Substitutions in an antibody Fv directed at a bacterial HTH cro/C1-type domain

The Fv covered a surface of helices and connecting loops on a bacterial HTH cro/C1-type domain-containing protein. This surface combines a small nonpolar patch of alanine, isoleucine and methionine with a polar region bearing glutamines, arginines and several acidic residues.

Target sequence: MYLPRLRDLREDHDMTQAQIAAILGIDQRVYSIYETGKRDIPLPHLVTLADYYKVSTDYLLGREKS

Starting Fv: VH: QVQLVQSGAEVKKPGASVKVSCETSGYTFTGYYISWVRQAPGHGLEWMGWISPFLGRTNYAQKLQGRVTMTTDTSTSTAYMELRSLRSDDTAVYYCARDYTGESDDEYWGQGTLVTVSS VL: DIQMTQSPSSVSASVGDRVTITCRASQGISNVLAWFQHKPGKAPKLLIYAASNLASGVPSRFSGSGSGTDFTLTISSLQPEDFATYYCQQGYELTNTFGQGTRLEIK

The predicted pose of the binder on its target:
Amino acid sequence: MYLPRLRDLREDHDMTQAQIAAILGIDQRVYSIYETGKRDIPLPHLVTLADYYKVSTDYLLGREKS
Amino acid sequence: QVQLVQSGAEVKKPGASVKVSCETSGYTFTGYYISWVRQAPGHGLEWMGWISPFLGRTNYAQKLQGRVTMTTDTSTSTAYMELRSLRSDDTAVYYCARDYTGESDDEYWGQGTLVTVSS
Amino acid sequence: DIQMTQSPSSVSASVGDRVTITCRASQGISNVLAWFQHKPGKAPKLLIYAASNLASGVPSRFSGSGSGTDFTLTISSLQPEDFATYYCQQGYELTNTFGQGTRLEIK
């Protein structure tokens, strides 16, 4: 599942994929496969990013507008 | 342009420690992981670990756990790899690298540092 | 750790030959697989990332394929500069690993 808000939020914060991977505690290459939608992001990581970006998980999933 | 410059060759005795430096330039140091890879004579490449300069988070190869420490100094944009309790089979060329990502093929390697462990 | 097993360990080939090198992971790694070329006295060079993406500046005679556990590097027409040792690397789990390498020799 491709989640375009993951890339949008990261770029809006001027962060690299490696910096987000470090927050999640994963390899930078693994974060890249989540962000491009080649593999679904695990729920714990989605929650961590929602907390980090101060948005809902529904926003990240595209189920909520802002 | 991106450049990684490593410290010079070292000769060590068994039981000693070595600390190899990797001075980076030409990019935002905290934006990428630094990996360390070595190759012993007659052997293949061996991944040693990576460090995030952003958070200081590290991950090491299991066989090196307890003997290796990777650190960074963001003020000098320099990564360090220290290997303790050296053995003769630690003789190798040691490389630092700014690894490619899943979206980018940008990768850069240091020139390598020969560490020789002999009695 | 995820183990990466390369085949063959070495291959002798002539300029112009097609060469195929395989890499097998001990468990699924999605497409998080890279291929490197390594020549004595030089740093390794990235050829292929994400299993099938050609790295910048790498000749189109190199190609990669596969996902999951089985991966292939193909050189469609060998050139003199291609004689080297080739490694696969997984970046899927926290602990990365290289394959044991495949040495490509002139014959």

All structures and outcomes described here were computed, and none was measured experimentally. Numbering is sequential along each chain. Antibody residues carry VH or VL, and unprefixed residues belong to the target. Each candidate was made from and compared with the reference, the best design up to that point, initially the starting Fv.

(1) VH Y100E + VL Y92F replaced tyrosines that lay against R29 and hydrogen-bonded to R39, respectively. The candidate was about level by the score and was not kept. VH E100 formed a salt bridge with R29, while VL F92 contacted I33 and R39 without a hydrogen bond. Gains and losses may have cancelled.

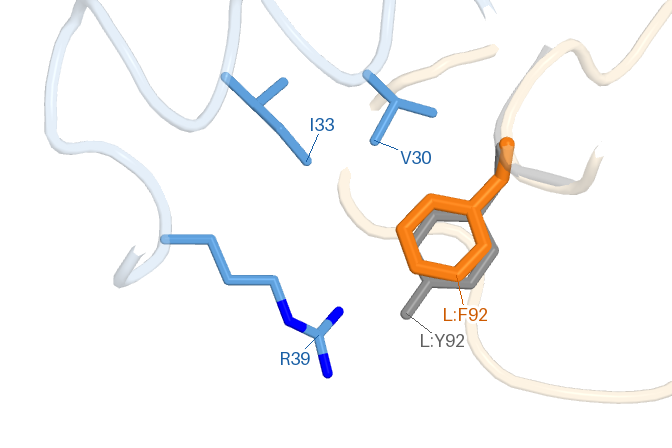
VL Y92F is shown with the old side chain in gray, the new one in orange and target V30, I33 and R39 in blue. These views use one predicted model apiece and draw its polar contacts as dashes; a bond that most other predictions lack is treated as absent in the text.

(2) VL G91S + VL Y92F altered a glycine that grazed D27, R29 and V30, and the tyrosine bonded to R39. The pair was predicted to stabilize the complex and became the reference. VL S91 hydrogen-bonded to R29, and VL F92 still rested on R39. The added bond may have helped, although serine was not tested alone.

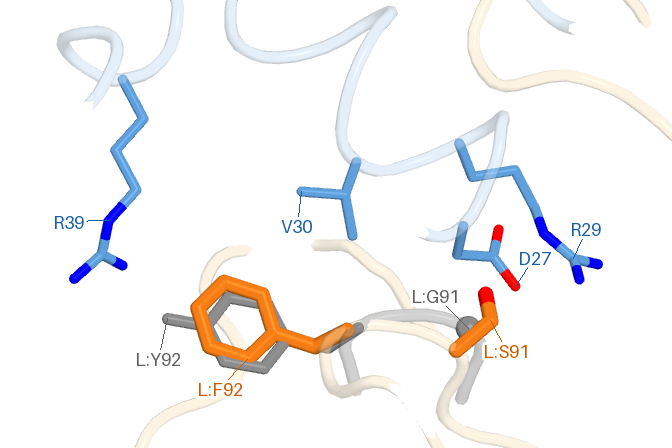
VL G91S + VL Y92F is shown with target D27, R29, V30 and R39.

(3) VH R57K + VL S91D changed an arginine bonded to the A22 backbone and the serine bonded to R29. A weaker binder was expected. VH K57 bonded to the A22 and I23 backbones. VL D91 paired with R29 but sat near D27, and VL N96 lost its bond to R29, so repulsion and disturbed bonding may have outweighed the new salt bridge.

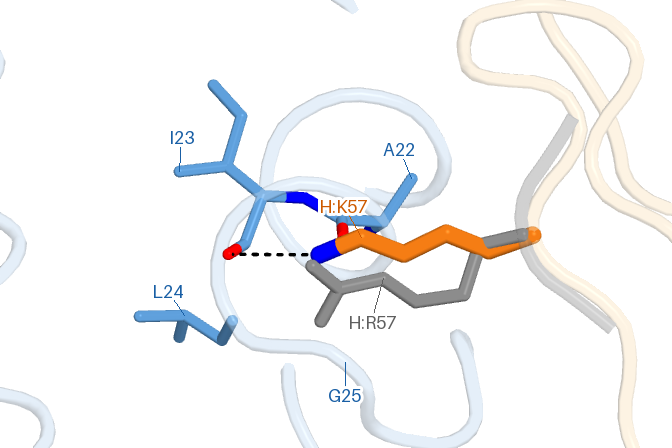
VH R57K is shown with target A22, I23, L24 and G25.

(4) VH T101D + VH G102D replaced CDR-H3 residues that only brushed Q28, R29 and S32. This candidate was superior by the score and became the reference. VH D101 hydrogen-bonded to Q28, while VH D102 formed a salt bridge with R7 and hydrogen bonds with Q17 and S32. The short carboxylates probably suited this cluster of hydrogen-bond donors.

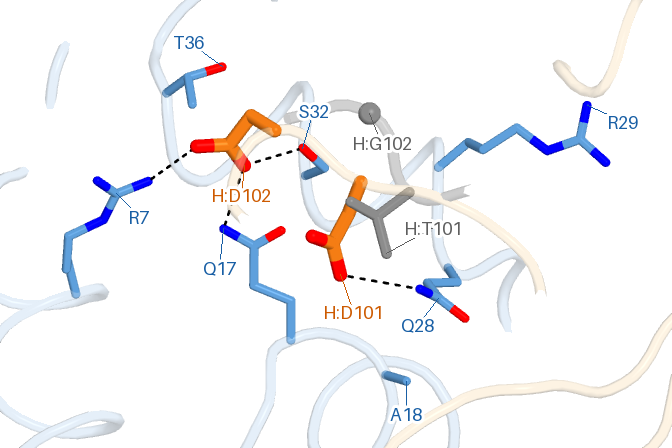
VH T101D + VH G102D is shown with target R7, Q17, Q28, S32 and T36.

(5) VH G31I + VH E103D changed a glycine whose backbone bonded to T16 and a glutamate paired with R7 and R10. The substitutions were predicted to destabilize the complex greatly. VH I31 added packing on T16, but neighboring VH T30 lost its bond to Q19. VH D103 kept the R10 salt bridge but was perhaps too short to reach R7 as well.

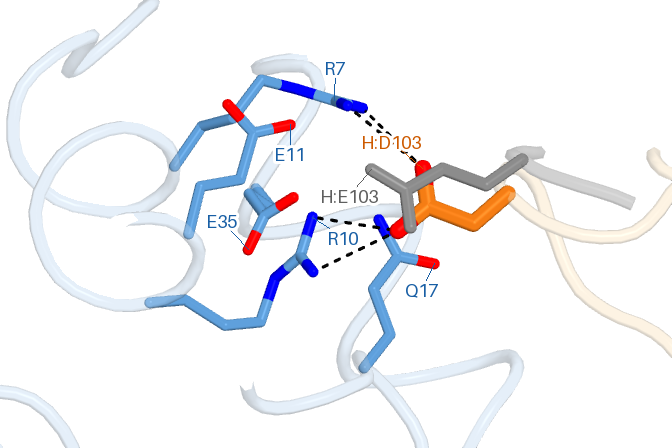
VH E103D is shown with target R7, R10, E11, Q17 and E35.

(6) VH R57F + VH D101T + VH D102N replaced the arginine bonded to A22 and the aspartates engaging R7, Q17, Q28 and S32. The result was far inferior by the score. The new side chains merely rested against G25, Q28 and S32, respectively. Loss of the salt bridge and hydrogen bonds was a plausible cause.

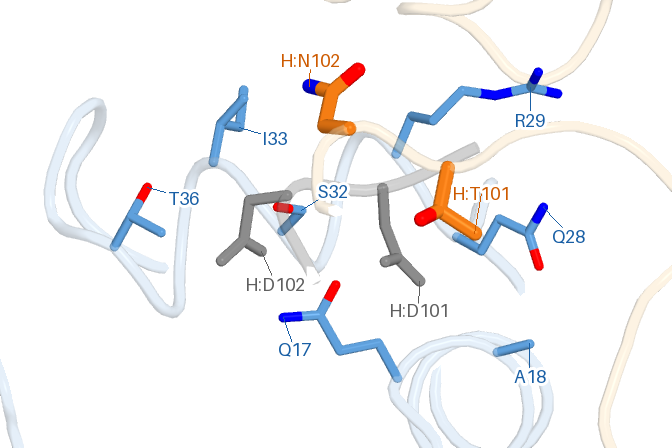
VH D101T + VH D102N is shown with target Q17, Q28, S32 and T36.

(7) VH Y33W + VH Y100F changed one tyrosine bonded to the A21, A22 and I26 backbones and another lying against R29. This was expected to be a much weaker binder. VH F100 preserved its contacts, whereas VH W33 bonded to the A18 backbone instead, and VH W50 lost contact with I26 and D27. The larger ring, lacking a hydroxyl, probably fitted this site poorly.

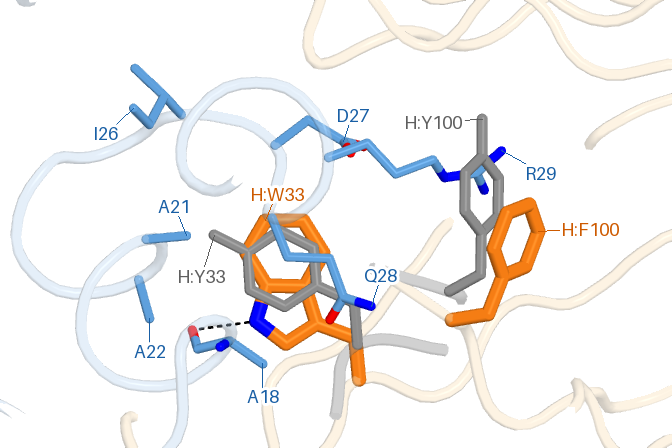
VH Y33W + VH Y100F is shown with target A18, A21, A22, I26 and R29.

(8) VH D99A + VL Y49R replaced an aspartate near D27, whose backbone bonded to Q28, and a framework tyrosine skimming K38. By the score, the candidate was inferior. VH A99 kept the backbone bond, VL R49 found no lasting partner, and VH D102 lost side-chain bonds to Q17 and S32. A shift in CDR-H3 may have outweighed any relief of repulsion.

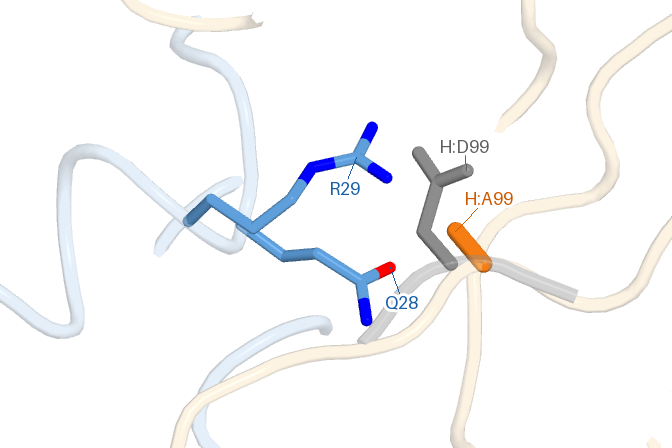
VH D99A is shown with target Q28 and R29.

(9) VH G31S + VH Y33E + VH S52I changed the glycine bonded to T16, the tyrosine lying across the surface from A18 to Q28, and a serine grazing A22. Strong destabilization of the complex was predicted. VH S31 kept its backbone bond, and VH I52 contacted A18 and A22. VH E33 paired with R29 but approached D27 and lacked most of tyrosine's contacts, a likely source of the penalty.

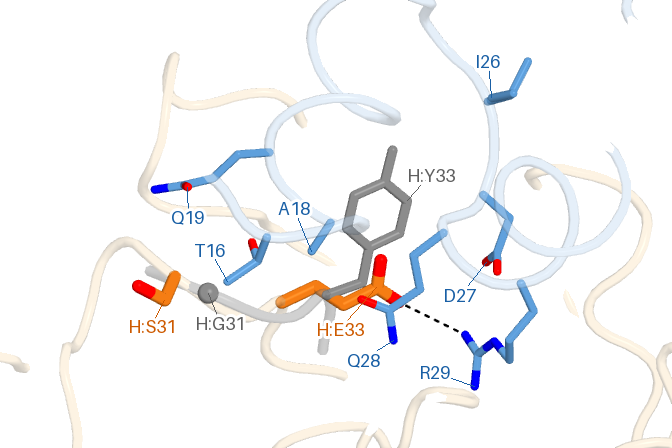
VH G31S + VH Y33E is shown with target T16, A18, D27, Q28 and R29.

(10) VH G31L + VH F54V replaced the glycine at T16 and a phenylalanine covering M15, Q19 and I23. The candidate was far inferior by the score. It could not be placed reliably on the target, so its contacts were unknown. Valine may have been too small for the patch, or leucine too bulky beside T16.

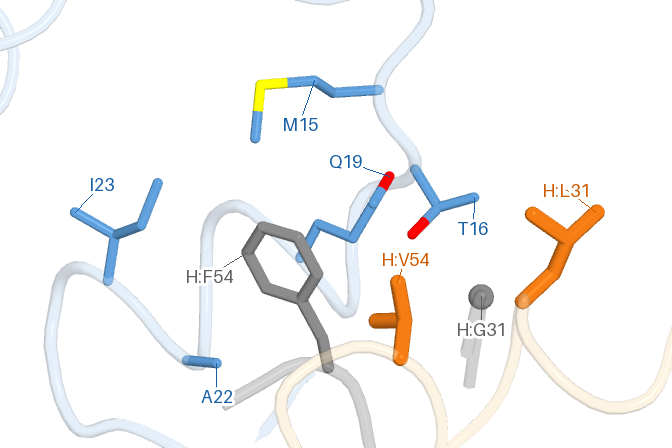
VH G31L + VH F54V is shown with target M15, T16, Q19 and I23.

(11) VH F54V + VL S30R + VL S91D changed the same phenylalanine and two serines in slight contact, one with R39 and the other with D27, R29 and V30. Much weaker binding was expected. Again no dependable binding geometry emerged. Reduced nonpolar coverage and like charges near R39 and D27 were possible causes.

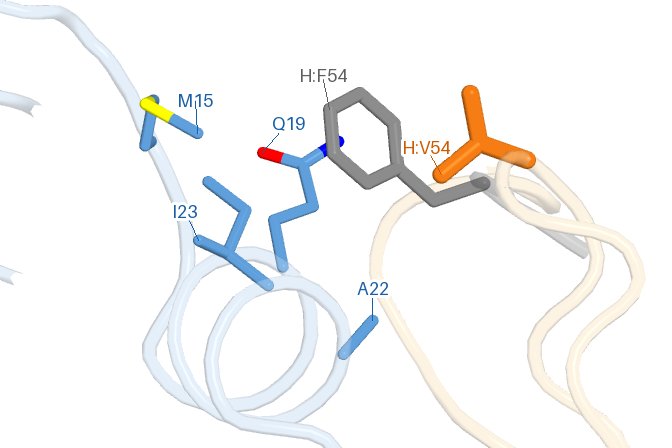
VH F54V is shown with target M15, Q19, A22 and I23, with the candidate superimposed on the reference pose.

(12) VH D99W + VH D101L replaced the aspartate near D27 and the one contacting Q17 and Q28. The pair was predicted to destabilize the complex substantially. VH W99 lay against R29 and VH L101 against A18 and Q28, but VH Y100 lost its bond to Q28 and VH D102 its bonds to S32. Nonpolar bulk apparently compensated poorly for this polar network.

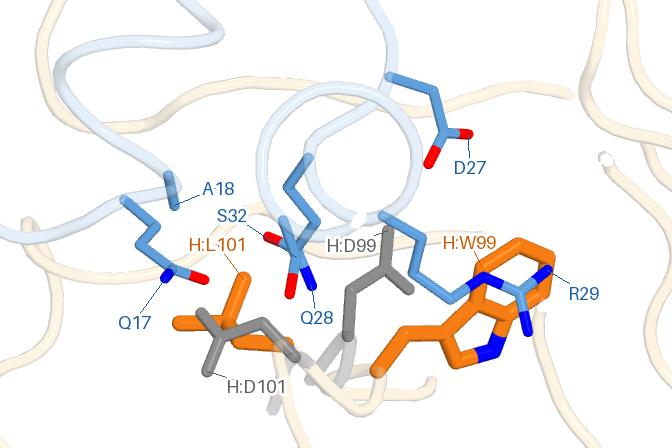
VH D99W + VH D101L is shown with target Q17, A18, Q28, R29 and S32.

(13) VH L55Y + VH D102N changed a leucine resting on A22 and I23 and the aspartate engaging R7, Q17 and S32. The candidate proved far inferior by the score. VH Y55 kept both partners, whereas VH N102 retained only S32, and VH W50 lost contact with D27. Removing the charge facing R7 may have contributed.

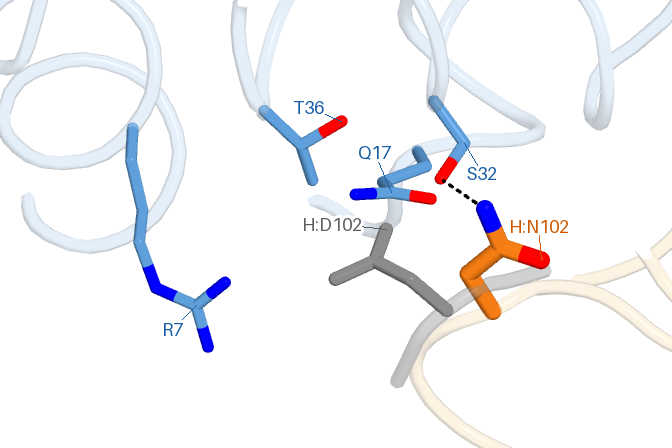
VH D102N is shown with target R7, Q17, S32 and T36.

(14) VH Y32T + VH L55M + VH Y100E replaced a tyrosine brushing A18 and Q28, the leucine on A22 and I23, and the tyrosine against R29. The Fv was expected to be a weaker binder. These contacts persisted, and VH E100 and VH E107 gained salt bridges to R29, while VL Q89 lost its bond to R29 and VL A50 its contact with I33. The contacts did not clearly explain the result.

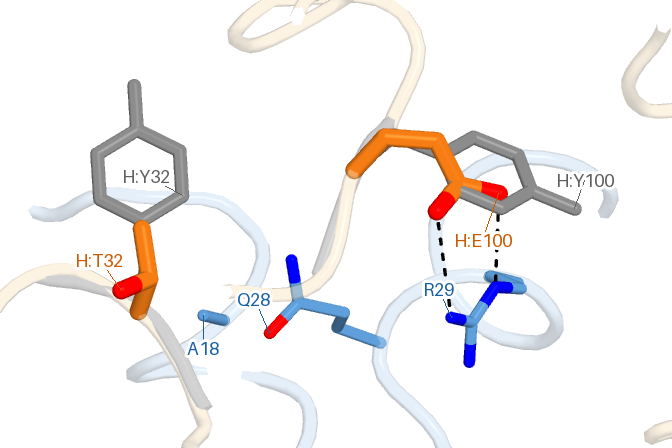
VH Y32T + VH Y100E is shown with target A18, Q28 and R29.

(15) VH E103T + VL S30Y + VL N96K changed the glutamate paired with R7 and R10, the serine near R39 and an asparagine bonded to D27. Together they were predicted to destabilize the complex markedly. VL Y30 hydrogen-bonded to R39 and VL K96 paired with D27, but VH T103 disengaged, and VH Y33 lost packing on A21 and I26. The losses presumably dominated.

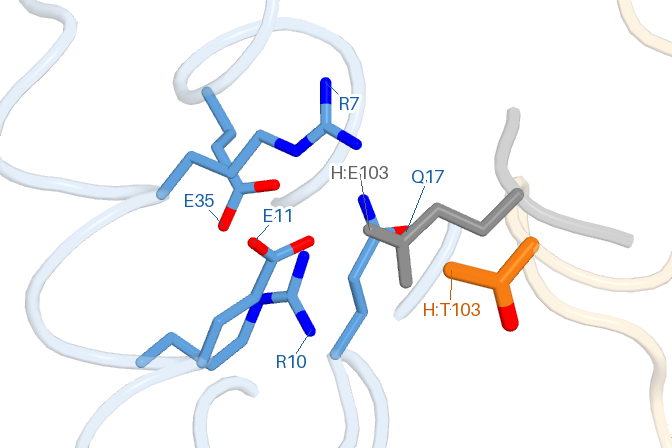
VH E103T is shown with target R7, R10, E11, Q17 and E35.

(16) VH W50T + VH D102T replaced a tryptophan contacting I26 and D27 and the aspartate paired with R7. This combination was inferior by the score. VH T50 made no persistent contact, and VL N96 lost its bond to D27. VH T102 still bonded to Q17 and S32 but lacked the salt bridge. Either substitution could have been responsible.

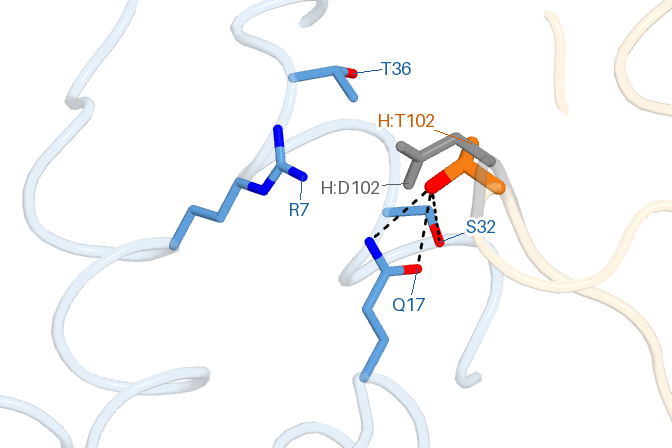
VH D102T is shown with target R7, Q17, S32 and T36.

(17) VH D101Y + VH D102N changed both aspartates facing R7, Q17, Q28 and S32. A much weaker binder was expected. VH Y101 lay against Q17, A18 and Q28, VH N102 contacted only R29, and VH E103 lost its salt bridge to R10. Packing again seemed a poor replacement for the loop's polar interactions.

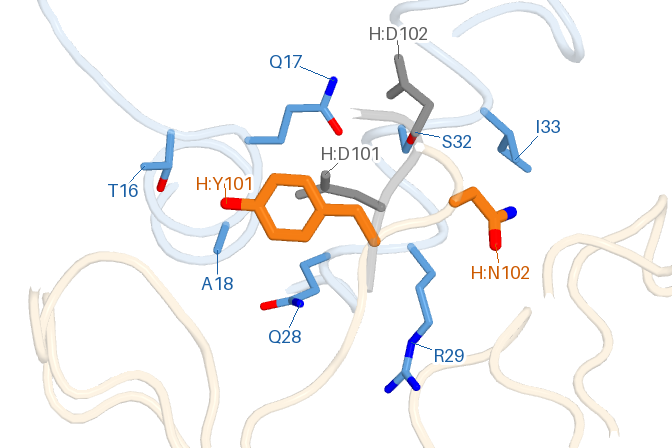
VH D101Y + VH D102N is shown with target Q17, A18, Q28, R29 and S32.

(18) VH G31A + VH R57I + VL T95P replaced the glycine bonded to T16, the arginine contacting A22 and G25, and a threonine with no lasting target contact. The candidate was superior by the score and became the reference. VH A31 kept the backbone bond, VH I57 only grazed the target, and VL P95 remained unengaged. VH D99 gained packing on Q28 and R29, and VL F92 on I33, while some other contacts disappeared. These changes offered no clear explanation, although alanine and proline may have stiffened their loops.

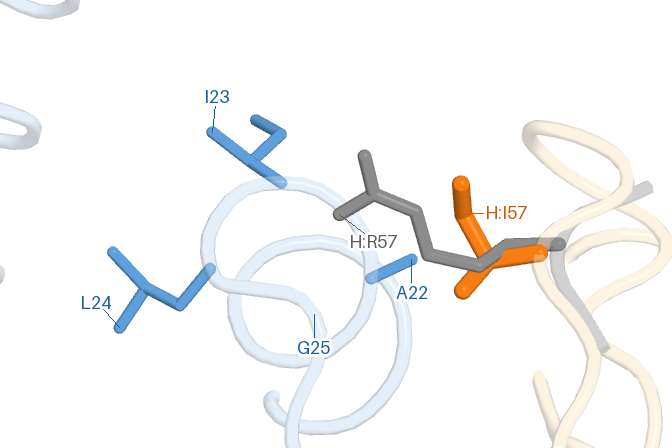
VH R57I is shown with target A22, I23, L24 and G25.

Candidate 18 was the best design overall, far superior to the starting Fv by the score and with a confidently predicted interface. It carried VH G31A + VH R57I + VH T101D + VH G102D + VL G91S + VL Y92F + VL T95P.

Final Fv: VH: QVQLVQSGAEVKKPGASVKVSCETSGYTFTAYYISWVRQAPGHGLEWMGWISPFLGITNYAQKLQGRVTMTTDTSTSTAYMELRSLRSDDTAVYYCARDYDDESDDEYWGQGTLVTVSS VL: DIQMTQSPSSVSASVGDRVTITCRASQGISNVLAWFQHKPGKAPKLLIYAASNLASGVPSRFSGSGSGTDFTLTISSLQPEDFATYYCQQSFELPNTFGQGTRLEIK

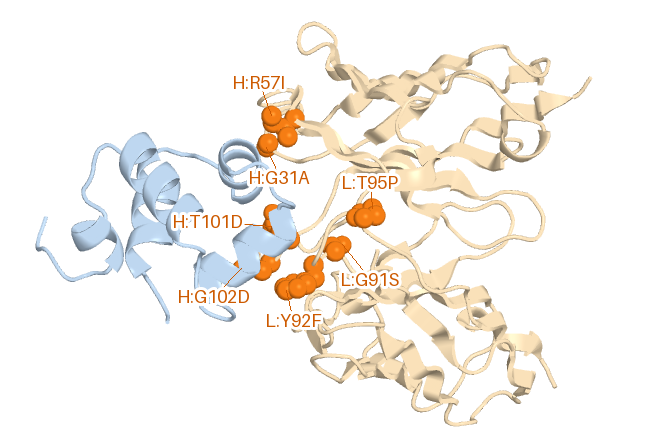
The whole final complex is shown with the target in pale blue, the Fv in pale orange and the side chains that differ from the start as orange spheres.

The predictions favored an aromatic core beside an acidic CDR-H3, although every substitution was tested in combination, so individual preferences are inferences. VH Y33 supplied a ring for packing and a hydroxyl for the exposed backbone of A21, A22 and I26. VH W50 covered I26 and D27, while nonpolar VH F54 and VH L55 covered M15, A22 and I23.

On the polar side, the predictions favored aspartates at VH 99, 101 and 102, facing Q17, Q28, R29 and S32, and a glutamate at VH 103 long enough to reach both R7 and R10. Every candidate replacing VH D102 was inferior, but in the final model that residue only rested on S32, leaving its salt bridge to R7 uncertain. The favored light chain placed small, neutral VL S91 against R29, aromatic VL F92 against I33 and R39, and the amide of VL N96 at D27.

The predictions argued against shrinking VH W50 or VH F54, replacing VH Y33, adding a bulky side chain at VH 31, neutralizing the CDR-H3 acids, or placing further acids near D27 at VH 33 or VL 91. No candidate that added a salt bridge to R29 surpassed its reference, which suggests that preserving the surrounding packing and hydrogen bonds mattered more than another charge pair there.